# Designing a minibinder for RecX

The target is the bacterial regulatory protein RecX.

Target sequence: MPSTSYEKLIRYAFNIVSRKRYTEFEMNKKLTQYSKKRAGIEDGEVEIVIKRLIELKYLNDKQFVIDYANERSKIRPRGLNLIKRELRMKGLDKELIDNGLRSVDIDEQSIATDLLSKKMQRWRAHDYPKQRLKAYQFLYSRGFNRDAIYSAVESCYDRFSSQDRI

Starting binder: MSEIKKEIKEEIKEILELLEEIEKEGDSEIAIFLLSMLRNAIENDDEEELLKFLFFLRHIIDDYLRYKRKRKKKKKKKKK

In silico complex, binder last:
């Protein structure tokens, strides 16, 4: 008899956490959507399942921050400003994000410089001042802090413009 | 309080003056693009973040004008 609504809910939860990492907020949304499709699942059962997932260490919001920041800085490089915004959209509060990011050693300047060096070919047809403008805009849109942006542009464009120096 | 709002007003005024200069030099596309960045930023409710962005925007405008003037000077030497 306990194989009804609760057992369906926790089995669903185990199935989706085995495939993807979730924040507590994201899991709450998934379980709530699942329970609305099925009559007889109480709101309290969602909370019980989430607590169980935390106990079993399938949900860990602080570790999620750390892993997310490390992954997103390497695979699809972006600055911490954008990473923080993405984490807020996943239901994490500012304090948890800031605390988690203190554990992460991300060199935004190096990441921005490497990214810009790979992408600057996109606007090589523009004149030099416009190329620099496009570079500033590109790195800003990727969420890098302004000191990292300034350094990356100077590194990438001053090397290529030495004959225009005065 | 009123100090940060005063700084915001002053930076916006200076940015608009520089955009007018860019437009007068025939770079309307660049001026329109930079103005759109300013308009998006002004919608930010966080005054400290707005001011930081205005300093950044001012920097990239100054950078553009600096190298635009260098290119203009180099072009005049070639016509000689």
């Amino acid at each position: 008899m306990p194989s009804t609504s609760y057992e369906k809910l926790i089995r669903y939860a185990f199935n989706i956490v085995s495939r993807k990492r979730y924040t507590e907020f994201e899991m709450n949304k998934k379980l709530t959507q699942y329970s609305k499709k099925r009559a007889g699942i109480e709101d309290g059962e969602v909370e019980i399942v989430i607590k169980r997932l935390i106990e079993l260490k399938y949900l860990n919001d602080k570790q999620f921050v750390i892993d997310y920041a490390n992954e997103r800085s390497k695979i699809r490089p972006r600055g911490l400003n954008l990473i923080k915004r993405e984490l807020r959209m996943k239901g994490l509060d500012k304090e948890l994000i800031d605390n988690g990011l203190r554990s992460v050693d991300i060199d935004e300047q190096s990441i921005a410089t490497d990214l810009l060096s790979k992408k600057m070919q996109r606007w090589r047809a523009h004149d030099y001042p416009k190329q620099r403008l496009k570079a500033y805009q590109f790195l800003y849109s990727r969420g890098f802090n302004r000191d990292a942006i300034y350094s990356a542009v100077e590194s990438c464009y001053d090397r290529f413009s030495s004959q225009d120096r005065i | 309080m009123s100090e940060i709002k005063k700084e915001i007003k002053e930076e916006i005024k200076e940015i608009l003056e520089l955009l007018e200069e860019i437009e007068k030099e025939g770079d309307s596309e660049i001026a329109i693009f930079l103005l759109s960045m300013l308009r998006n930023a002004i919608e930010n409710d966080d005054e400290e973040e707005l001011l930081k962005f205005l300093f950044f925007l001012r920097h990239i405008i100054d950078d553009y004008l600096r190298y635009k003037r260098k290119r203009k000077k180099k072009k005049k030497k070639k016509k000689k």

All structures and outcomes here are computed predictions, untested by experiment.

## The central aromatic patch

Trial 1 makes F33K/F56L/H59P/Y67F in the starting binder, our first parent. Binder Phe56 sits against target Tyr136, Tyr140, Arg146, Ile149 and Tyr150, and His59 hydrogen-bonds to target Tyr136. Phe33 touches the target's Leu133 and Gln137, and Tyr67 its Tyr128, Pro129 and Arg132. Is the variant better, worse or the same?

Prediction: Worse. The binder shifts, Leu56 keeps only target Arg146 and Tyr150, and Pro59 loses contact. Leucine probably underfills the patch, and proline may distort the binder's third helix.

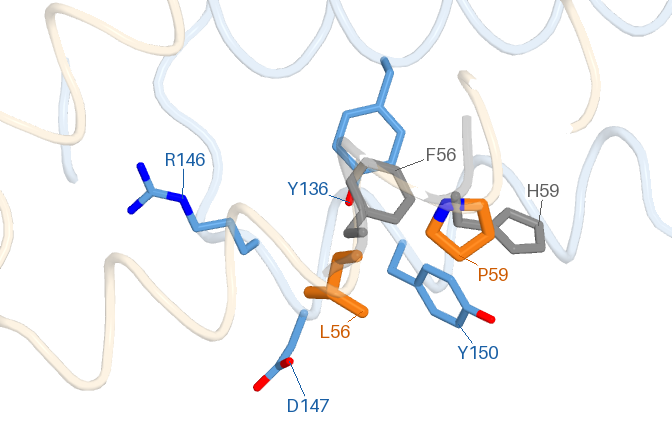
F56L/H59P near target Tyr136, Arg146 and Tyr150, with the parent overlaid on the new pose, old side chains gray, new ones orange and target residues blue. The close-ups each come from a single predicted structure, whose polar contacts are dashed; the text follows the consensus of the predictions, so the two can differ.

Trial 2 makes L34S/F56Y/I60L/D63A. Beside the central Phe56, binder Leu34 grazes target Leu133, Ile60 meets Leu133 and Tyr136, and Asp63 forms a salt bridge with Arg132. Do these changes disrupt association?

Prediction: Yes, severely. The binder moves, and Tyr56 hydrogen-bonds to target Glu154 but leaves Tyr140, Arg146 and Ile149. The added hydroxyl may favor a different seating, while Ala63 cannot form the salt bridge.

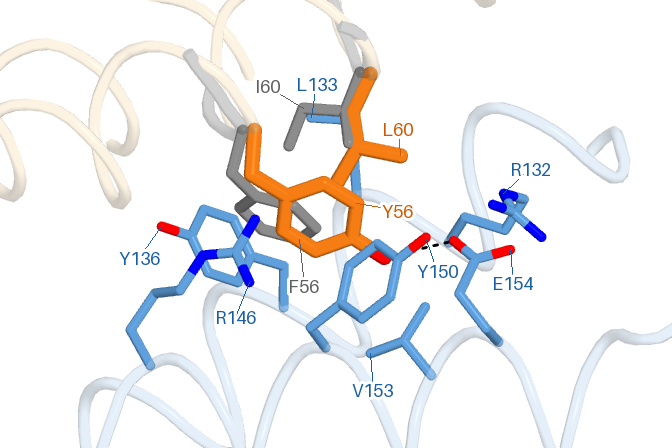
F56Y/I60L near target Leu133, Tyr136 and Glu154, with the parent overlaid on the new pose.

Trial 3 makes F56W/Y64R/Y67W/R71F. Beyond Phe56, binder Tyr64 and Tyr67 both rest on target Pro129, and Arg71 pairs with target Asp127. Is this worth synthesizing for tighter binding?

Prediction: No, it probably binds far worse. No reliable complex emerges, so contacts cannot explain the result, though the tryptophans may be too bulky.

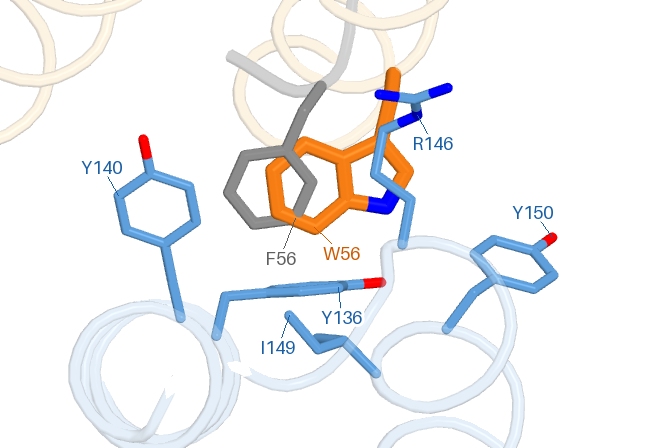
F56W with target Tyr136, Tyr140 and Tyr150.

Trial 4 makes I32S/L34F/I60V/R71W. Binder Ile32 has no lasting contact, Leu34 grazes target Leu133, Ile60 touches Leu133 and Tyr136, and Arg71 pairs with Asp127. How does this compare with the parent?

Prediction: Better, and it becomes the parent. Phe34 settles against target Leu133, Val60 keeps Tyr136, and Trp71 covers Asp127, Tyr128 and Pro129. Binder Asp63 also gains a hydrogen bond to target Tyr136. Added nonpolar contact may outweigh lost salt bridges, though no change is tested alone.

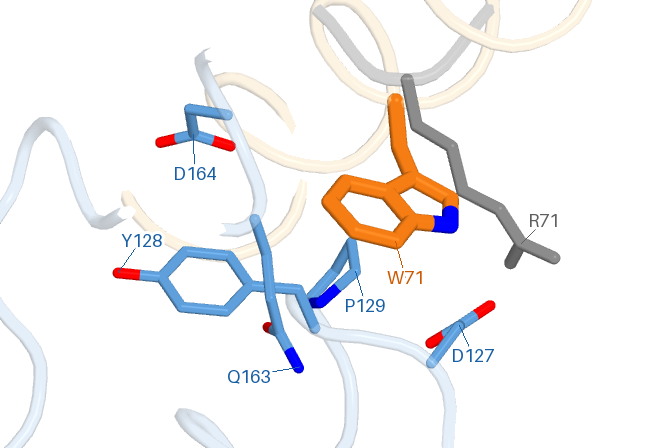
R71W with target Asp127, Tyr128 and Pro129.

Trial 5 makes F53L/F56H/D63E/K74R. Binder Phe53 leans on target Tyr140 beside Phe56, Asp63 links to target Arg132 and Tyr136, and Lys74 pairs with Asp164. Is association disrupted?

Prediction: Yes, badly. Leu53 loses contact, His56 hydrogen-bonds to target Tyr136 but gives up Tyr140 and Ile149, and Glu63 only brushes Arg132. Glutamate keeps the charge but is longer, so geometry may matter too.

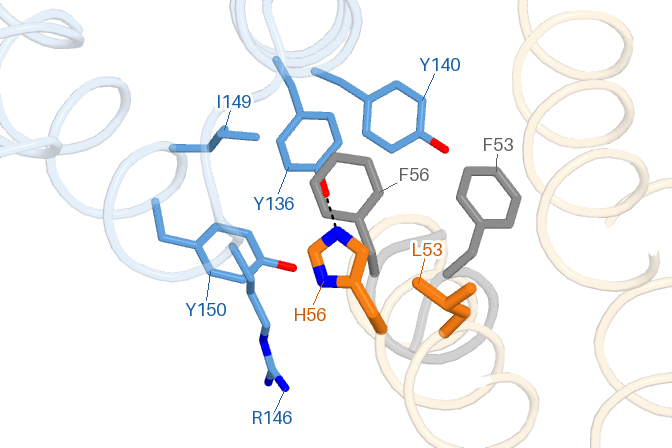
F53L/F56H with target Tyr136, Tyr140 and Ile149.

Trial 6 makes I30W/F33Y/F56R/H59T. Binder Ile30 and Phe33 share target Leu133, while Phe56 and His59 share Tyr136 and Tyr150. Would you synthesize it for tighter binding?

Prediction: No, expect much weaker binding. The binder finds no dependable placement. One plausible cause is Arg56, which brings positive charge to a largely nonpolar patch bordered by target Arg146.

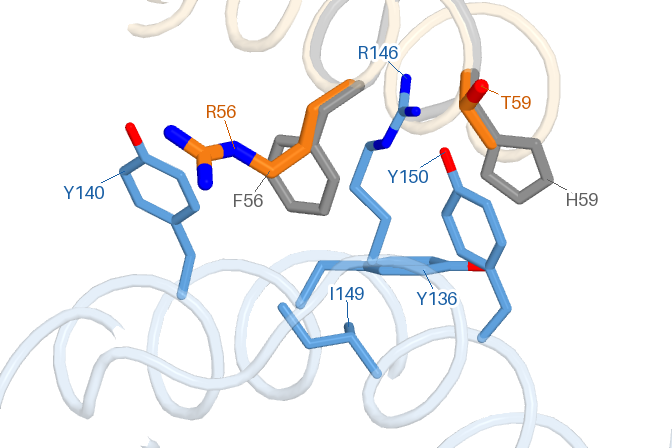
F56R/H59T near target Tyr136, Arg146 and Tyr150, with the variant overlaid on the parent's pose.

## Along the third helix

Trial 7 makes F55S/H59I/Y67I/K74E. Binder Phe55 skims target Arg146 and Tyr150, His59 bonds to Tyr136, Tyr67 lies on Tyr128, Pro129 and Arg132, and Lys74 pairs with Asp164. Better, worse or the same?

Prediction: About the same, so the parent stays. Ser55 hydrogen-bonds to target Arg146, Ile67 keeps the old partners and adds Phe160, and Glu74 pairs with Arg159. These gains may offset the lost hydrogen bonds to target Tyr136.

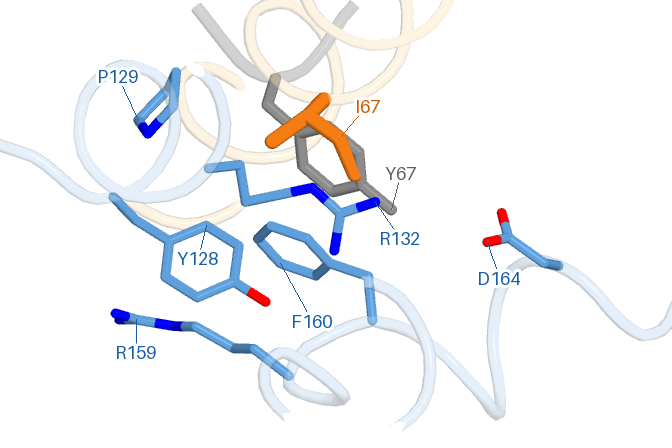
Y67I with target Tyr128, Pro129, Arg132 and Phe160.

Trial 8 makes F33S/K68M/K70W/W71R. Binder Phe33 touches target Leu133 and Gln137, Lys68 pairs with Asp127, Lys70 skims Phe160, and Trp71 covers Asp127 through Pro129. Does association suffer?

Prediction: No, it is essentially unaffected. Ser33 loses contact, Met68 and Trp70 hardly reach the target, and Arg71 takes over the salt bridge to target Asp127. Neither Phe33 nor Trp71 seems indispensable.

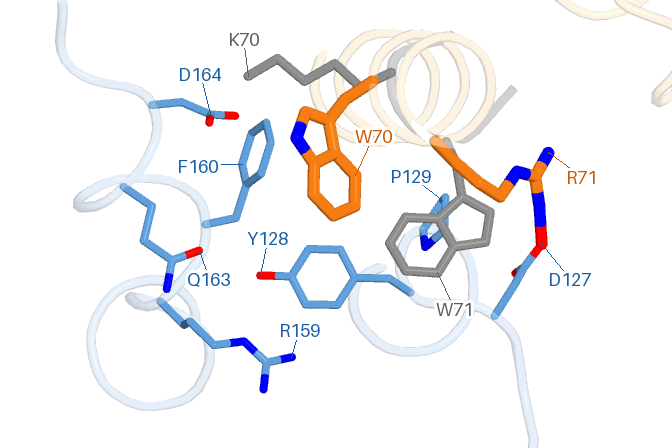
K70W/W71R with target Asp127, Tyr128 and Phe160.

Trial 9 makes D63Y/K68Y/K70A/W71Y. Binder Asp63 and Lys68 form salt bridges with target Arg132 and Asp127, respectively, while Lys70 skims Phe160 and Trp71 lies over Pro129. Is it worth making for tighter binding?

Prediction: No, it likely binds far worse, and its placement is uncertain. The previous trial tolerated changes at binder positions 68, 70 and 71, so suspicion falls on the bulky, uncharged Tyr63.

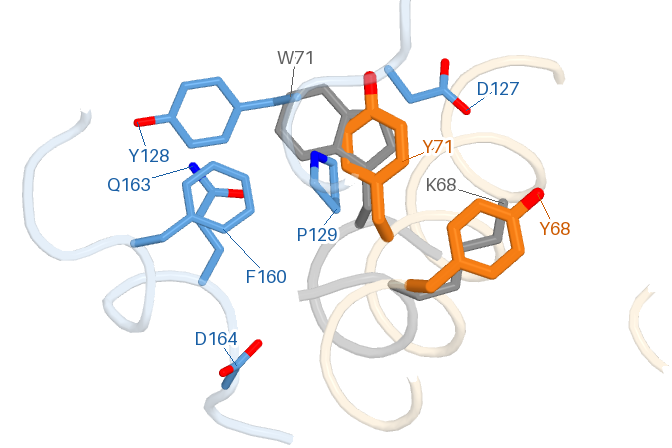
K68Y/W71Y with target Asp127, Tyr128 and Pro129.

Trial 10 makes F56L/D62A/Y67I/W71Y. Binder Phe56 fills the aromatic patch, Asp62 has no stable partner, and Tyr67 and Trp71 share target Tyr128 and Pro129. Where does this stand against the parent?

Prediction: Worse. Ile67 and Tyr71 keep those shared contacts, but Leu56 retains only target Tyr140 and Tyr150. As in trial 1, leucine seems too small to span the patch.

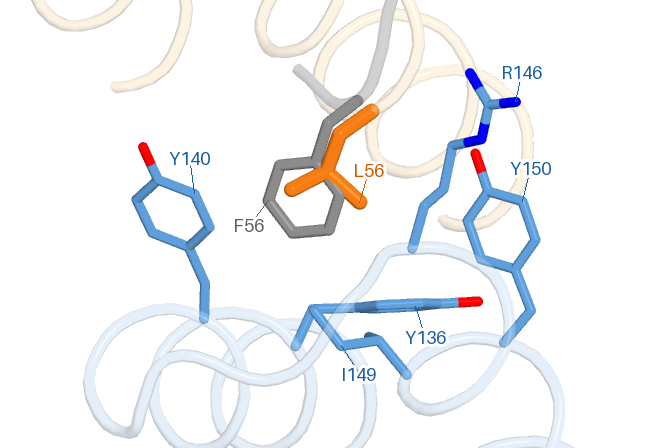
F56L with target Tyr136, Tyr140 and Tyr150.

Trial 11 makes F53I/F56M/V60Y/W71V. Binder Phe53 and Phe56 share target Tyr140, Val60 meets Tyr136, and Trp71 covers Asp127 through Pro129. Do the changes disrupt association?

Prediction: Yes, greatly. With no trustworthy complex to inspect, we can only guess that losing the rings at binder positions 53 and 56 hurts, or that Tyr60 crowds target Tyr136.

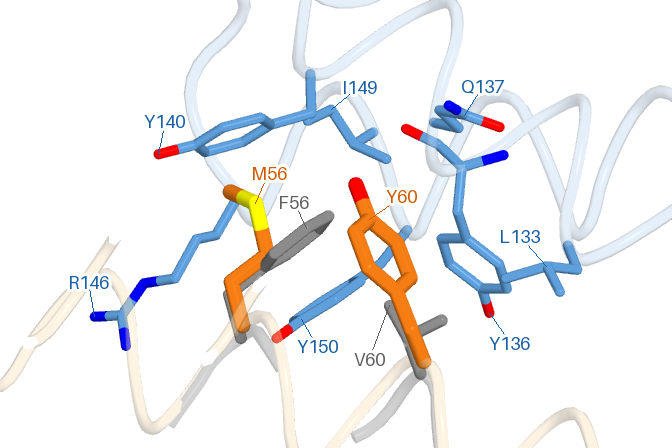
F56M/V60Y near target Leu133, Tyr136 and Tyr140, with the variant overlaid on the parent's pose.

## Where both helices meet the target

Trial 12 makes I30Y/F33H/H59V/V60I. On the binder's second helix, Ile30 touches target Lys130 and Leu133, and Phe33 touches Leu133 and Gln137. On the third, His59 and Val60 meet target Tyr136. Is synthesis worthwhile for tighter binding?

Prediction: No, it probably binds much more weakly. His33 hydrogen-bonds to target Gln137, but Val59 only grazes Tyr136 and Tyr150, and binder Asp63 loses its bond to Tyr136. Trial 7 tolerated similar losses, so the contacts do not fully explain this drop.

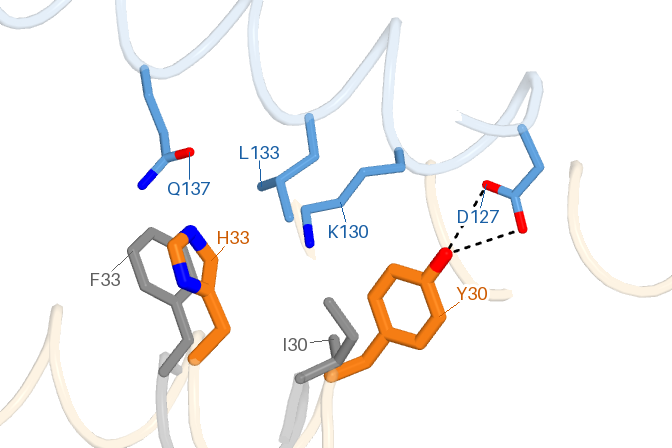
I30Y/F33H with target Lys130, Leu133 and Gln137.

Trial 13 makes F34Y/K52I/F56M/K70R. Binder Phe34 rests on target Leu133, Phe56 fills the patch, and Lys52 and Lys70 lightly touch target Arg146 and Phe160, respectively. Better, worse or unchanged?

Prediction: Far worse, with no credible bound arrangement. Flexible methionine may be a poor substitute for the flat ring at binder position 56, although the hydroxyl of Tyr34 could also cost.

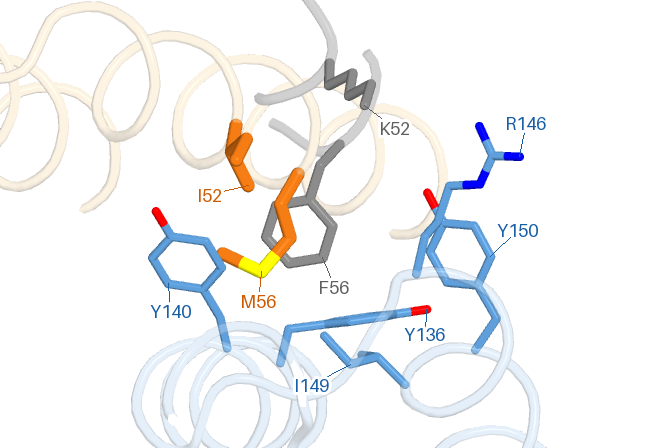
K52I/F56M with target Tyr136, Arg146 and Tyr150.

Trial 14 makes F33W/F56Q/D63N/K74L. Flanking Phe56, binder Phe33 touches target Leu133 and Gln137, and Asp63 holds Arg132 and Tyr136. Farther along, Lys74 pairs with target Asp164. Is association impaired?

Prediction: Yes, strongly. Gln56 keeps only target Arg146, Asn63 loses Arg132 and Tyr136, and binder His59 also leaves Tyr136. Neutral amides apparently replace neither the ring nor the charge.

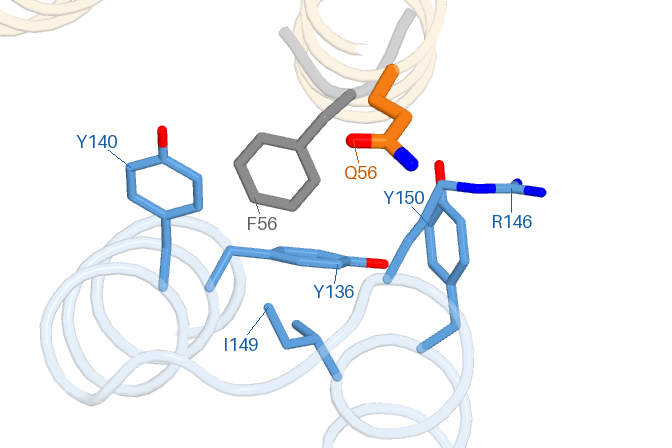
F56Q with target Tyr136, Arg146 and Tyr150.

Trial 15 makes I30V/F33I/H59F/K68L. Binder Ile30 and Phe33 share target Leu133, His59 bonds to Tyr136 and touches Tyr150, and Lys68 pairs with Asp127. Does it merit synthesis for tighter binding?

Prediction: Probably not, as binding looks unchanged. Val30 and Ile33 make only slight contact, Leu68 keeps target Pro129, and Phe59 lies against both target tyrosines. Ring packing may compensate for the missing hydrogen bond.

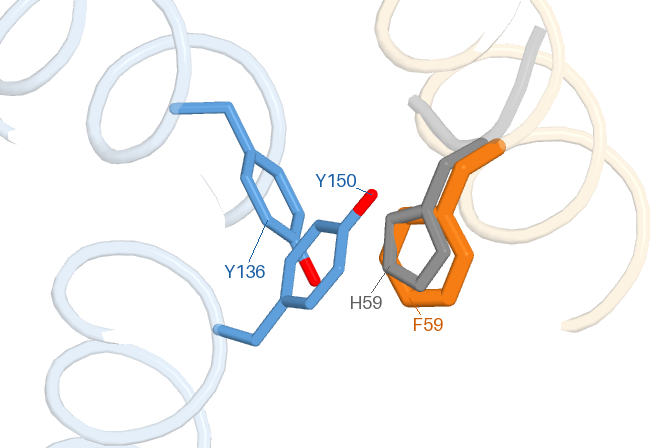
H59F with target Tyr136 and Tyr150.

## The edges of the interface

Trial 16 makes D27Y/F33L/F55Y/K74E. Binder Asp27 sits in a loop without lasting contact, Phe33 touches target Leu133 and Gln137, Phe55 skims Arg146 and Tyr150, and Lys74 pairs with Asp164. Is this better, worse or the same?

Prediction: Better, and it becomes the parent. Tyr27 stays free and Leu33 touches lightly, while Tyr55 lies against target Arg146 and Glu74 pairs with Arg159 and meets Phe160. These edge contacts may help because the center stays intact, but K74E also appeared in the neutral trial 7 and cannot take sole credit.

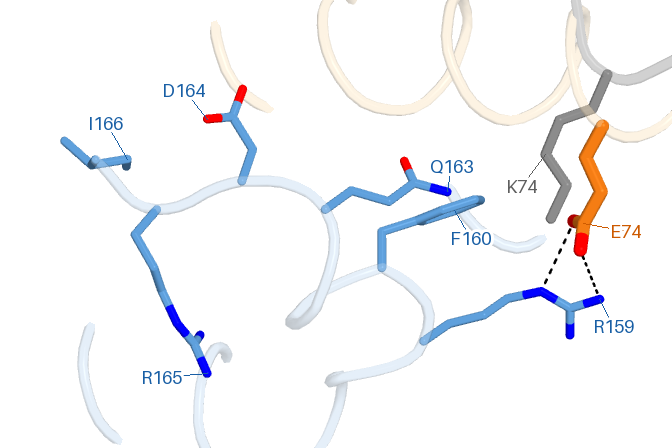
K74E with target Arg159, Phe160 and Asp164.

Trial 17 makes F53W/K70E/E74L/K78H. Binder Phe53 touches target Tyr140, Lys70 rests on Phe160, Glu74 pairs with Arg159, and Lys78 sits near that same positive charge. Does this disrupt association?

Prediction: Yes, association weakens. Trp53 adds target Arg146 and Ile149, but Glu70, Leu74 and His78 have no lasting contacts, and binder Tyr55 leaves Arg146. Releasing target Arg159 and Phe160 probably costs more than the larger ring gains.

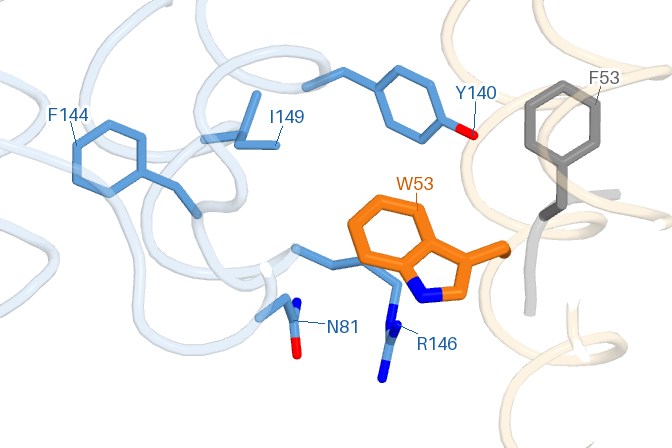
F53W with target Tyr140, Arg146 and Ile149.

## What RecX wants from a binder

The best predicted design comes from trial 16 and carries I32S/L34F/I60V/R71W plus D27Y/F33L/F55Y/K74E.

Final binder: MSEIKKEIKEEIKEILELLEEIEKEGYSEIASLFLSMLRNAIENDDEEELLKFLYFLRHVIDDYLRYKRKWKKEKKKKKK

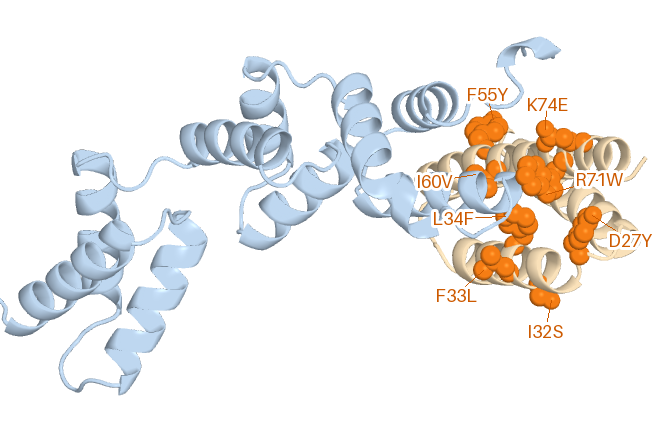
The final complex, with the target pale blue, the binder pale orange and side chains that differ from the start as orange spheres.

The predictions favor phenylalanine at binder position 56, spanning target Tyr136, Tyr140, Arg146, Ile149 and Tyr150, and aspartate at 63, linking target Arg132 and Tyr136. Every variant replacing either fares worse, although other changes always accompany the replacement.

Around these, the favored binder has Phe53 on target Tyr140, Phe34 on Leu133, a compact Val60 on Tyr136, and histidine or phenylalanine at 59 against Tyr136 and Tyr150. Target Tyr128 and Pro129 accept tyrosine or isoleucine at binder position 67, and Asp127 accepts tryptophan or arginine at 71. At the edges, the best design sets Tyr55 on target Arg146 and Glu74 against Arg159. Binder positions 33 and 68 appear more forgiving.

The predictions argue against resizing or adding polarity to binder Phe56, changing the length or charge of Asp63, placing proline within the third helix, and giving up the contacts with target Arg159 and Phe160.